# Shaping a minibinder against a nematode DUF4440 protein

The target is a DUF4440 domain-containing protein from Rhabditida.

Target sequence: MALSTEQIHEILKELEVSRAADLKSKDLDRLVTNNYHPDGIMIMHGPDGVKTFYGREAHKEAVRPFLFADNTDSQLTTTYVESSRDGEFIIRCGTYQFGSSTKEHKFEVIFRKLNGKYLIYHQDVHYCPDSP

Starting minibinder, 69 residues: MKKLKFSKKEKSVLKKEGFSEKEIEKIENEVSLVEMKFILYAVIYGKKGNEPYFKKGIEYARKVVKEIE

Predicted complex (target, then binder):
């Protein structure tokens, strides 16, 4: 059945705690296995166009910069959550900002349930390094 | 909440998978944002290079059409 907004926020809170621990481990295999669906994708929007990464092995390449970036400069604000009517999918939409910048970037993540745990199944990432 | 619509190319993919125009319109008009996005993204990104992602999206689209009838 569909999840309530409160149920979704409880799930996302638990996932955030778990993911933070995986990031601190600096273990790429652990991070990807615990947080990303094996059939999922990442869509990276960069200055040279859009790149897609399918499955866990490609996800390791895509998330490596986040794992080894030793900062928590970004602030994420959730603006919308919803589950599918059968509870299989959760979407989290929001914005993020770096440091004290007022520029907001949009993000969107769809989670899919696998063996009772919601894993990242579709993630849009905007990667655009600032010019000096 | 903004309703999403399939492009002509995306509708062609769904029709090839056996969806009628009326079923496609039902999806566009009656599913939630996350449900529509999941189906749409499977059509856009799952066709080539990730068949399980595509298949799951089509399976889900069929399920929701049946449920909203």
């Amino acid at each position: 059945m569909a999840l309530s907004t409160e149920q979704i926020h409880e799930i996302l809170k638990e996932l955030e705690v778990s993911r933070a621990a995986d990031l601190k481990s600096k273990d790429l295999d652990r991070l990807v296995t615990n947080n990303y669906h094996p059939d999922g994708i990442m869509i990276m929007h960069g200055p040279d166009g859009v790149k897609t990464f399918y499955g866990r092995e490609a996800h390791k390449e895509a998330v490596r910069p986040f794992l080894f970036a030793d900062n928590t400069d970004s602030q994420l604000t959730t603006t919308y959550v919803e589950s599918s009517r059968d509870g299989e999918f959760i979407i989290r939409c929001g914005t993020y900002q770096f440091g004290s910048s007022t520029k907001e970037h949009k993000f969107e993540v769809i989670f899919r349930k696998l063996n009772g745990k919601y894993l990242i199944y579709h993630q849009d990432v905007h990667y655009c390094p600032d010019s000096p | 909440m903004k309703k999403l619509k399939f492009s002509k190319k995306e509708k062609s993919v769904l029709k090839k998978e056996g969806f009628s125009e009326k079923e496609i319109e039902k999806i566009e008009n009656e599913v939630s944002l996350v449900e529509m996005k999941f189906i749409l993204y499977a059509v856009i990104y799952g066709k080539k290079g990730n068949e399980p992602y595509f298949k799951k999206g089509i399976e889900y689209a069929r399920k929701v059409v049946k449920e909203i009838e």

The site lies mostly on the target's strands, where I41, I43, Y54, Y80, F89, I91, I110 and Y121 offer packing surfaces among the polar E82, E108, R112 and H122. A target loop adds the charged R85, D86 and E88.

Structures and outcomes here all come from computation, not measurement. Each candidate is compared with the template, the best design so far. Below, residues belong to the binder unless marked as the target's.

## 1. Is E35P/Y53W an upgrade?

Prediction: No, a large downgrade.

In the template, E35 forms a salt bridge with target R85 and hydrogen-bonds to its backbone, while Y53 hydrogen-bonds to target H122. The mutant cannot be placed reliably on the target, so its contacts are unknown. Proline may disturb helix 3, and tryptophan may fit poorly.

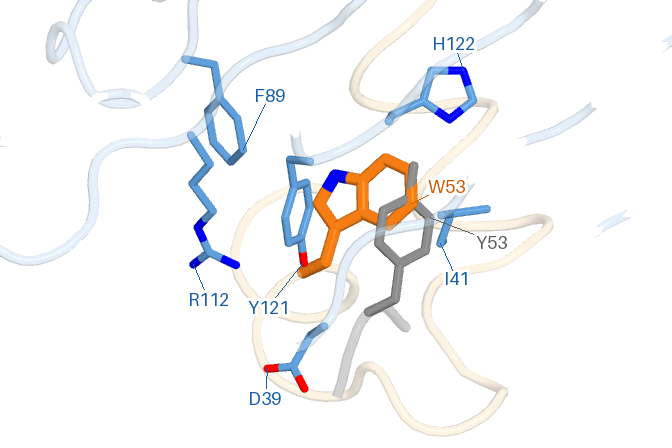
Y53W near target I41, Y121 and H122, with the old side chain gray, the new one orange and target residues blue. Dashes in these pictures mark polar contacts in a single prediction; some don't hold up in repeat predictions, and the text doesn't count them.

## 2. Up, down or flat: predicted binding after L33Q/E67Q?

Prediction: Down.

L33, in helix 3, rests against target Y80, which glutamine only grazes. Position 67 has little contact before or after, so lost hydrophobic packing at 33 is the likelier cause.

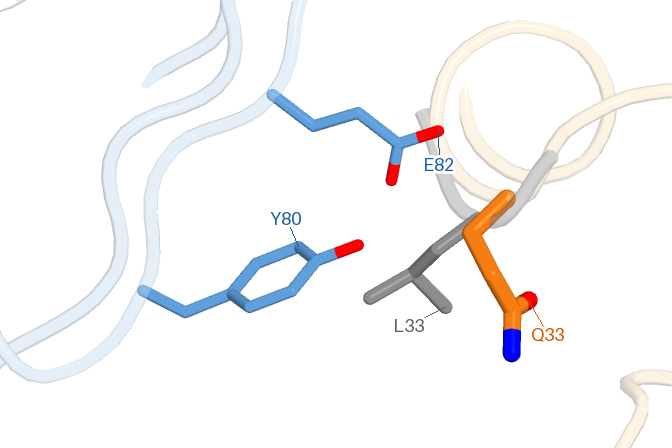
L33Q beside target Y80 and E82.

## 3. Is L33Y/N50S likely to gain or lose affinity?

Prediction: Likely to gain affinity. Both mutations enter the template.

Y33 keeps the contact with target Y80, reaches target I91 and hydrogen-bonds to target E108, while its backbone bonds to target E82. A ring tipped with a hydroxyl seems suited to this partly oily, partly acidic patch. Loop residue 50 touches target Y54 either way and probably matters less.

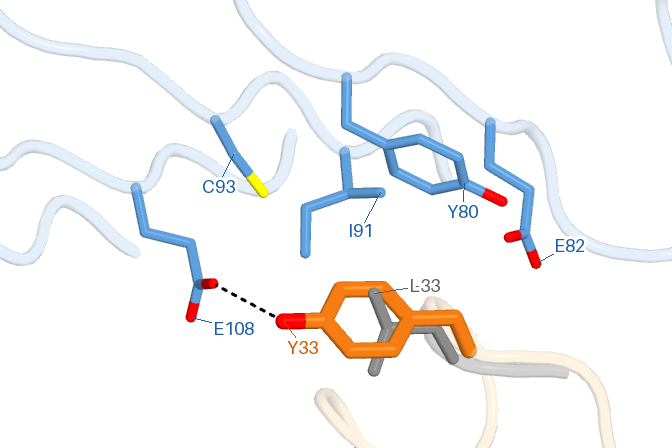
L33Y among target Y80, E82, I91 and E108.

## 4. Is S50H/K56E an upgrade?

Prediction: No, more of a sidegrade, and the template stays.

K56, in helix 4, pairs with target E88 but sits near the positive target R112. Glutamate pairs with that arginine instead, plausibly an even trade. H50 meets target Y54 as serine does.

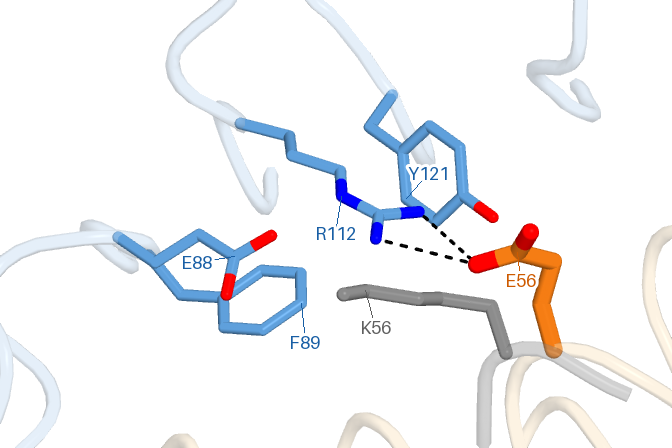
K56E with target E88 and R112.

## 5. Up, down or flat: predicted binding after P52E/K56N?

Prediction: Up. Both mutations are carried forward.

N56 gives up the salt bridge to target E88, but avoids lysine's repulsion from target R112 and hydrogen-bonds to target Y121. This may outweigh the change at 52, where proline's packing against target D39 gives way to one acid near another.

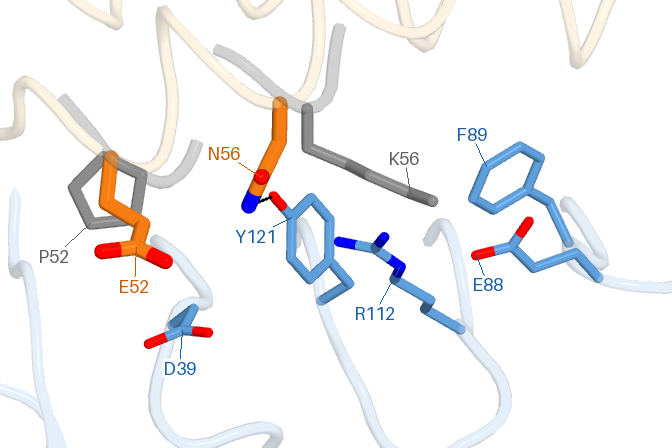
P52E/K56N with target D39, E88, R112 and Y121.

## 6. Is Y33L/Y45E likely to gain or lose affinity?

Prediction: Likely to lose a great deal of affinity.

L33 still meets target Y80 but loses target I91 and E108. Further along helix 3, Y45 lies against target I43 and H122 and hydrogen-bonds to target H45. Glutamate loses both histidine contacts and puts a charge against target I41 and I43. Both mutations probably contribute.

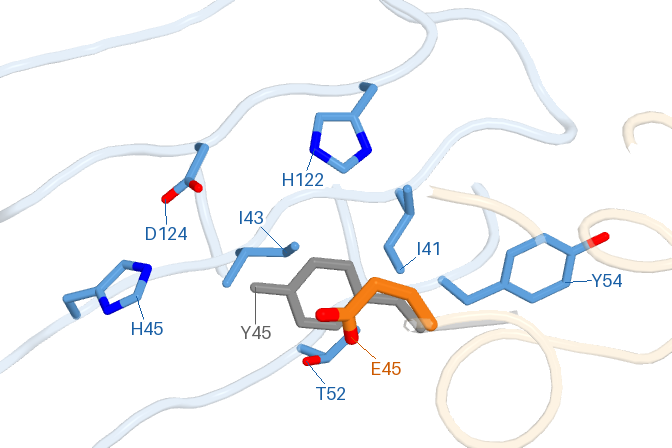
Y45E near target I41, I43, H45 and H122.

## 7. Is F38E/Y60T an upgrade?

Prediction: No, a downgrade.

F38 in helix 3 and Y60 in helix 4 both cover target F89. E38 stays against that ring but loses target Y121, and T60 hardly reaches the ring. This hydrophobic patch is probably ill served by more charge and less cover.

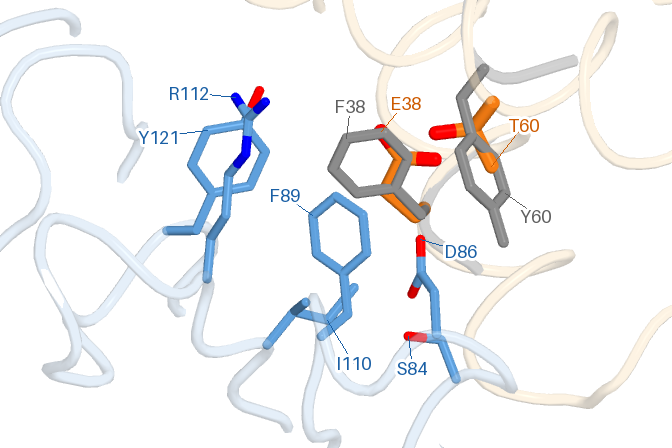
F38E/Y60T around target F89, I110 and Y121.

## 8. Up, down or flat: predicted binding after Y41K/Y53E?

Prediction: Down.

Y41 hydrogen-bonds to target E108 and leans on target I110. Lysine leaves that isoleucine but forms salt bridges with target E108 and D124. E53 keeps the bond to target H122 and adds one to target Y121, while losing target Y54. The new polar contacts apparently cannot replace the rings, perhaps because burying charges is costly.

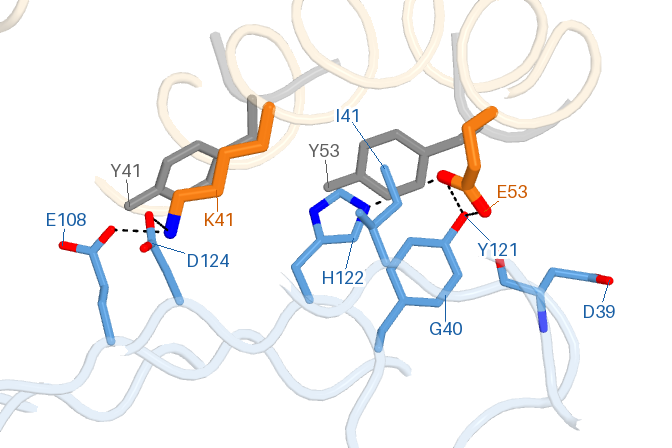
Y41K/Y53E with target I41, E108, Y121, H122 and D124.

## 9. Is V34P/Y45L/Y60R likely to gain or lose affinity?

Prediction: Likely to lose affinity.

P34 retains most of valine's packing but, lacking an amide hydrogen, loses the backbone bond to target E82. L45 gives up tyrosine's contacts with target I43 and H122. R60 stays on target F89 and adds a salt bridge to target D86, seemingly too little to compensate.

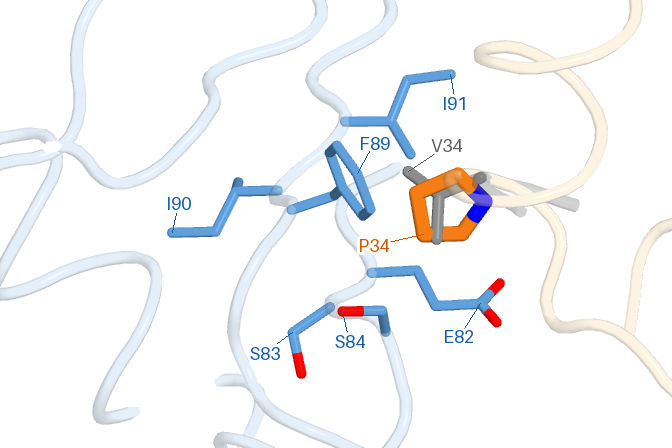
V34P against target E82, S83, S84 and I91.

## 10. Is K2R/E52P/E69Q an upgrade?

Prediction: No, more of a sidegrade, so the template is unchanged.

Positions 2 and 69 make no lasting target contact. P52 restores packing on target D39 and removes the like-charge pairing, to little effect. This suggests that K56N drives the gain in candidate 5.

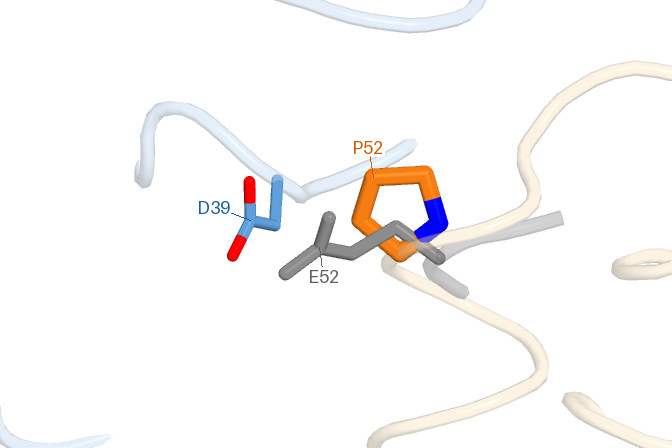
E52P beside target D39.

## 11. Up, down or flat: predicted binding after K2R/V31A/F38V?

Prediction: Up. All three mutations join the template.

V38 keeps target F89 and exchanges target Y121 for target I110, so a compact hydrophobic side chain may sit better here. R2 has no stable contact, and residue 31 only brushes target R85 either way. F38V is the likeliest contributor, though it is not tested alone.

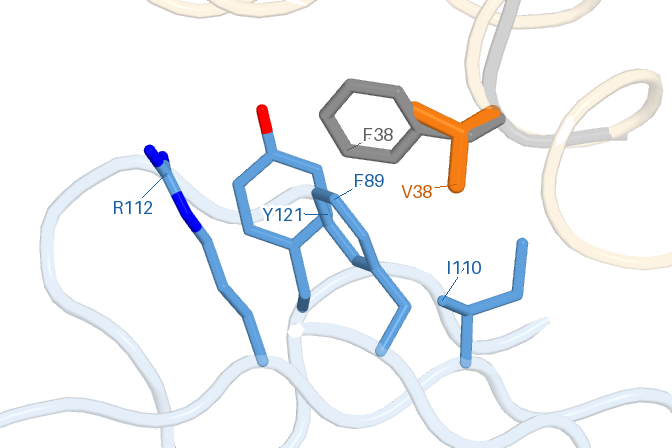
F38V among target F89, I110 and Y121.

## 12. Is A31V/V38F/S50H likely to gain or lose affinity?

Prediction: Likely to lose affinity.

Phenylalanine reaches target R112 and Y121 but loses target I110, and Y33 slips off target Y80. H50 adds contact with target T52, while residue 31 remains marginal. Since S50H also appears in the neutral candidate 4, the reversions at 31 and 38 are the more plausible cause.

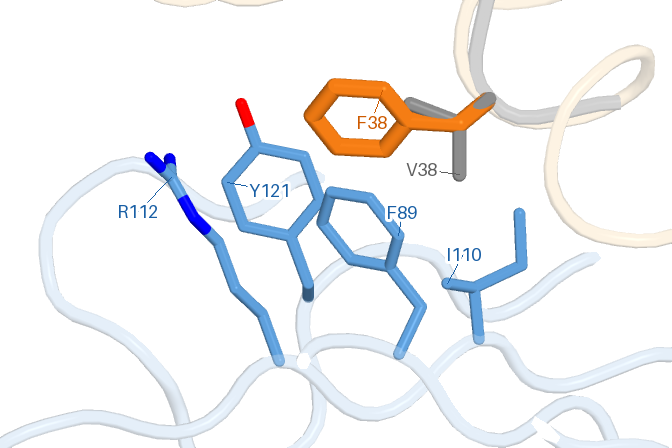
V38F with target F89, I110, R112 and Y121.

## 13. Is S7T/S12E an upgrade?

Prediction: No, more of a sidegrade, and neither mutation is kept.

Loop position 7 and position 12 in helix 1 have no steady partner on the target before or after, which fits the result.

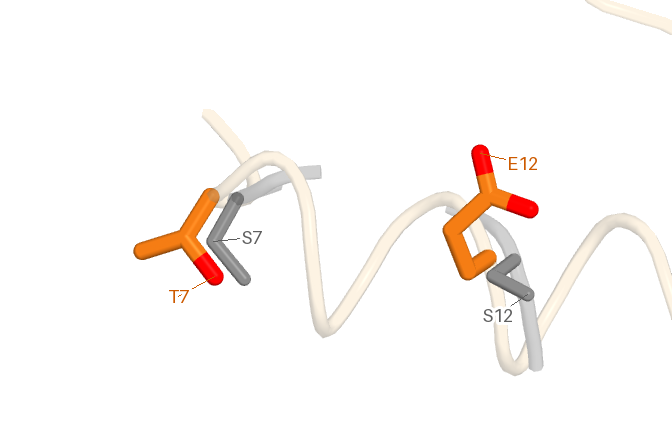
S7T/S12E, with no target residue near enough to draw.

## 14. Up, down or flat: predicted binding after Y33E/V34L/Y53W?

Prediction: Far down.

E33 loses tyrosine's packing and its bond to target E108, and brings a negative charge toward target E82. W53 still packs but no longer hydrogen-bonds to target H122. L34 reaches beyond valine to target F89, I90 and I110, yet this wider contact does not rescue the candidate.

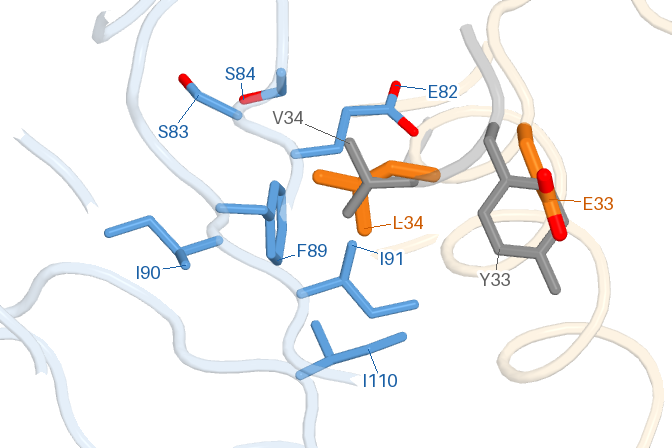
Y33E/V34L near target E82, F89, I91 and I110.

## 15. Is Y33E/K37E/Y53Q likely to gain or lose affinity?

Prediction: Likely to lose affinity by a wide margin.

K37E turns a salt bridge with target E108 into a like-charge pairing, and E33 creates another with target E82 while losing target I91. Q53 loses target Y121 and H122. Repulsion and lost aromatic packing probably add up.

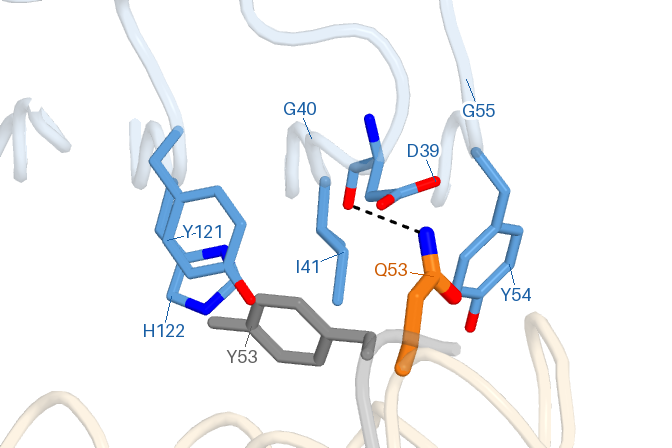
Y53Q with target D39, I41, Y121 and H122.

## 16. Is E35Q/S50R an upgrade?

Prediction: No, more of a sidegrade, leaving the template as it is.

Q35 loses glutamate's salt bridge and hydrogen bond to target R85. R50 keeps serine's contact with target Y54 and adds a hydrogen bond to target T52. The changes may cancel, or both may matter little.

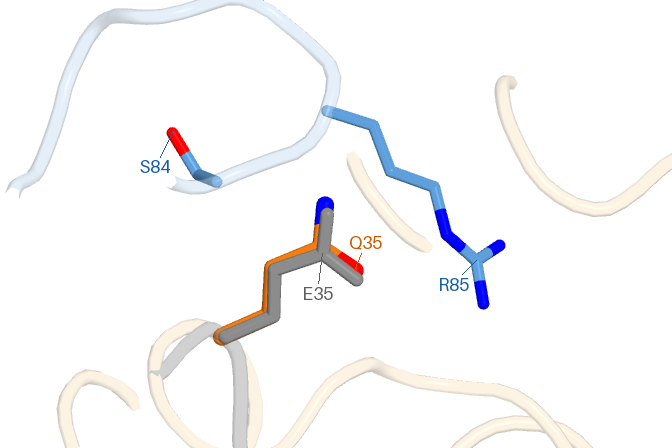
E35Q beside target S84 and R85.

## 17. Up, down or flat: predicted binding after V34W/Y60R?

Prediction: Sharply down.

V34 nestles against target E82, S83, S84 and I91, but tryptophan keeps only the isoleucine. S32 and Y33 also lose their bonds to target E82, suggesting that the bulk displaces the start of helix 3. R60 leaves target F89 for salt bridges with target D86 and E88, and may share the blame.

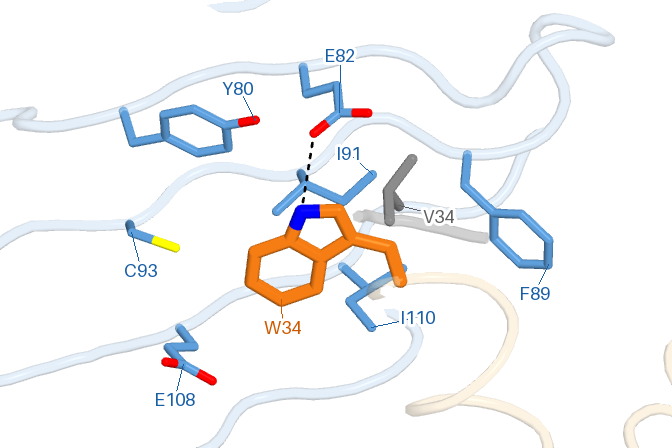
V34W among target Y80, E82, I91 and E108.

## 18. Is K48F/Y60F likely to gain or lose affinity?

Prediction: Likely neither; affinity probably holds, and the template stays.

F60 covers target F89 as tyrosine does, so the hydroxyl looks dispensable. K48 only skims target Y54, and F48 finds no lasting contact.

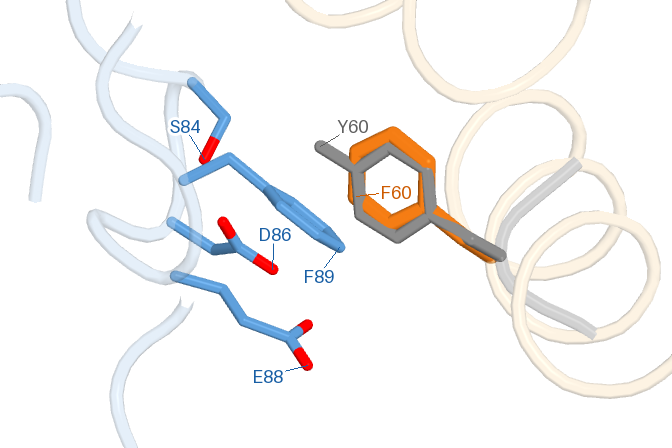
Y60F near target D86, E88 and F89.

## The final design

Candidate 11 is the best overall, carrying K2R/V31A/L33Y/F38V/N50S/P52E/K56N. It is predicted to bind far better than the starting design, and its interface is modelled with confidence.

Final sequence: MRKLKFSKKEKSVLKKEGFSEKEIEKIENEASYVEMKVILYAVIYGKKGSEEYFKNGIEYARKVVKEIE

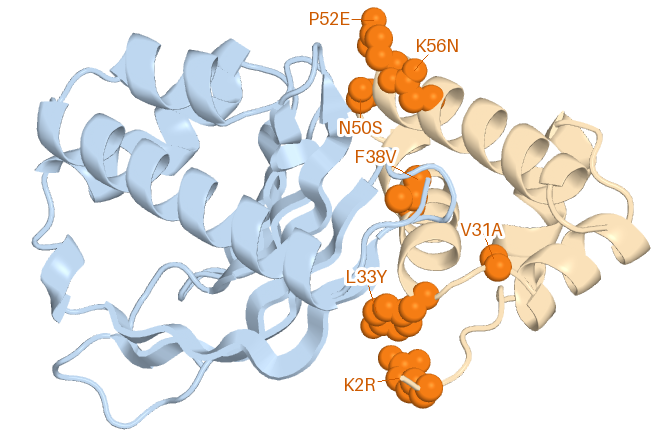
The final complex, with the target pale blue, the binder pale orange and side chains that differ from the start as orange spheres.

## What does this target want from a binder?

The predictions favor an interface carried by helix 3 and supported by helix 4, although every candidate combines mutations, so individual preferences are inferred. Tyrosines at 33, 41, 45 and 53 suit the target's mixed surface, packing on its hydrophobic residues while Y33 and Y41 hydrogen-bond to target E108 and Y53 to target H122.

They also favor compact valines at 34 and 38, lysine at 37 facing target E108, neutral asparagine at 56, and an aromatic ring at 60 over target F89. Positions 50 and 52 appear tolerant.

The changes to avoid, as predicted, are acids at 33, 37, 38 or 45, proline early in helix 3, tryptophan at 34 or 53, and trading an interface ring for a salt bridge.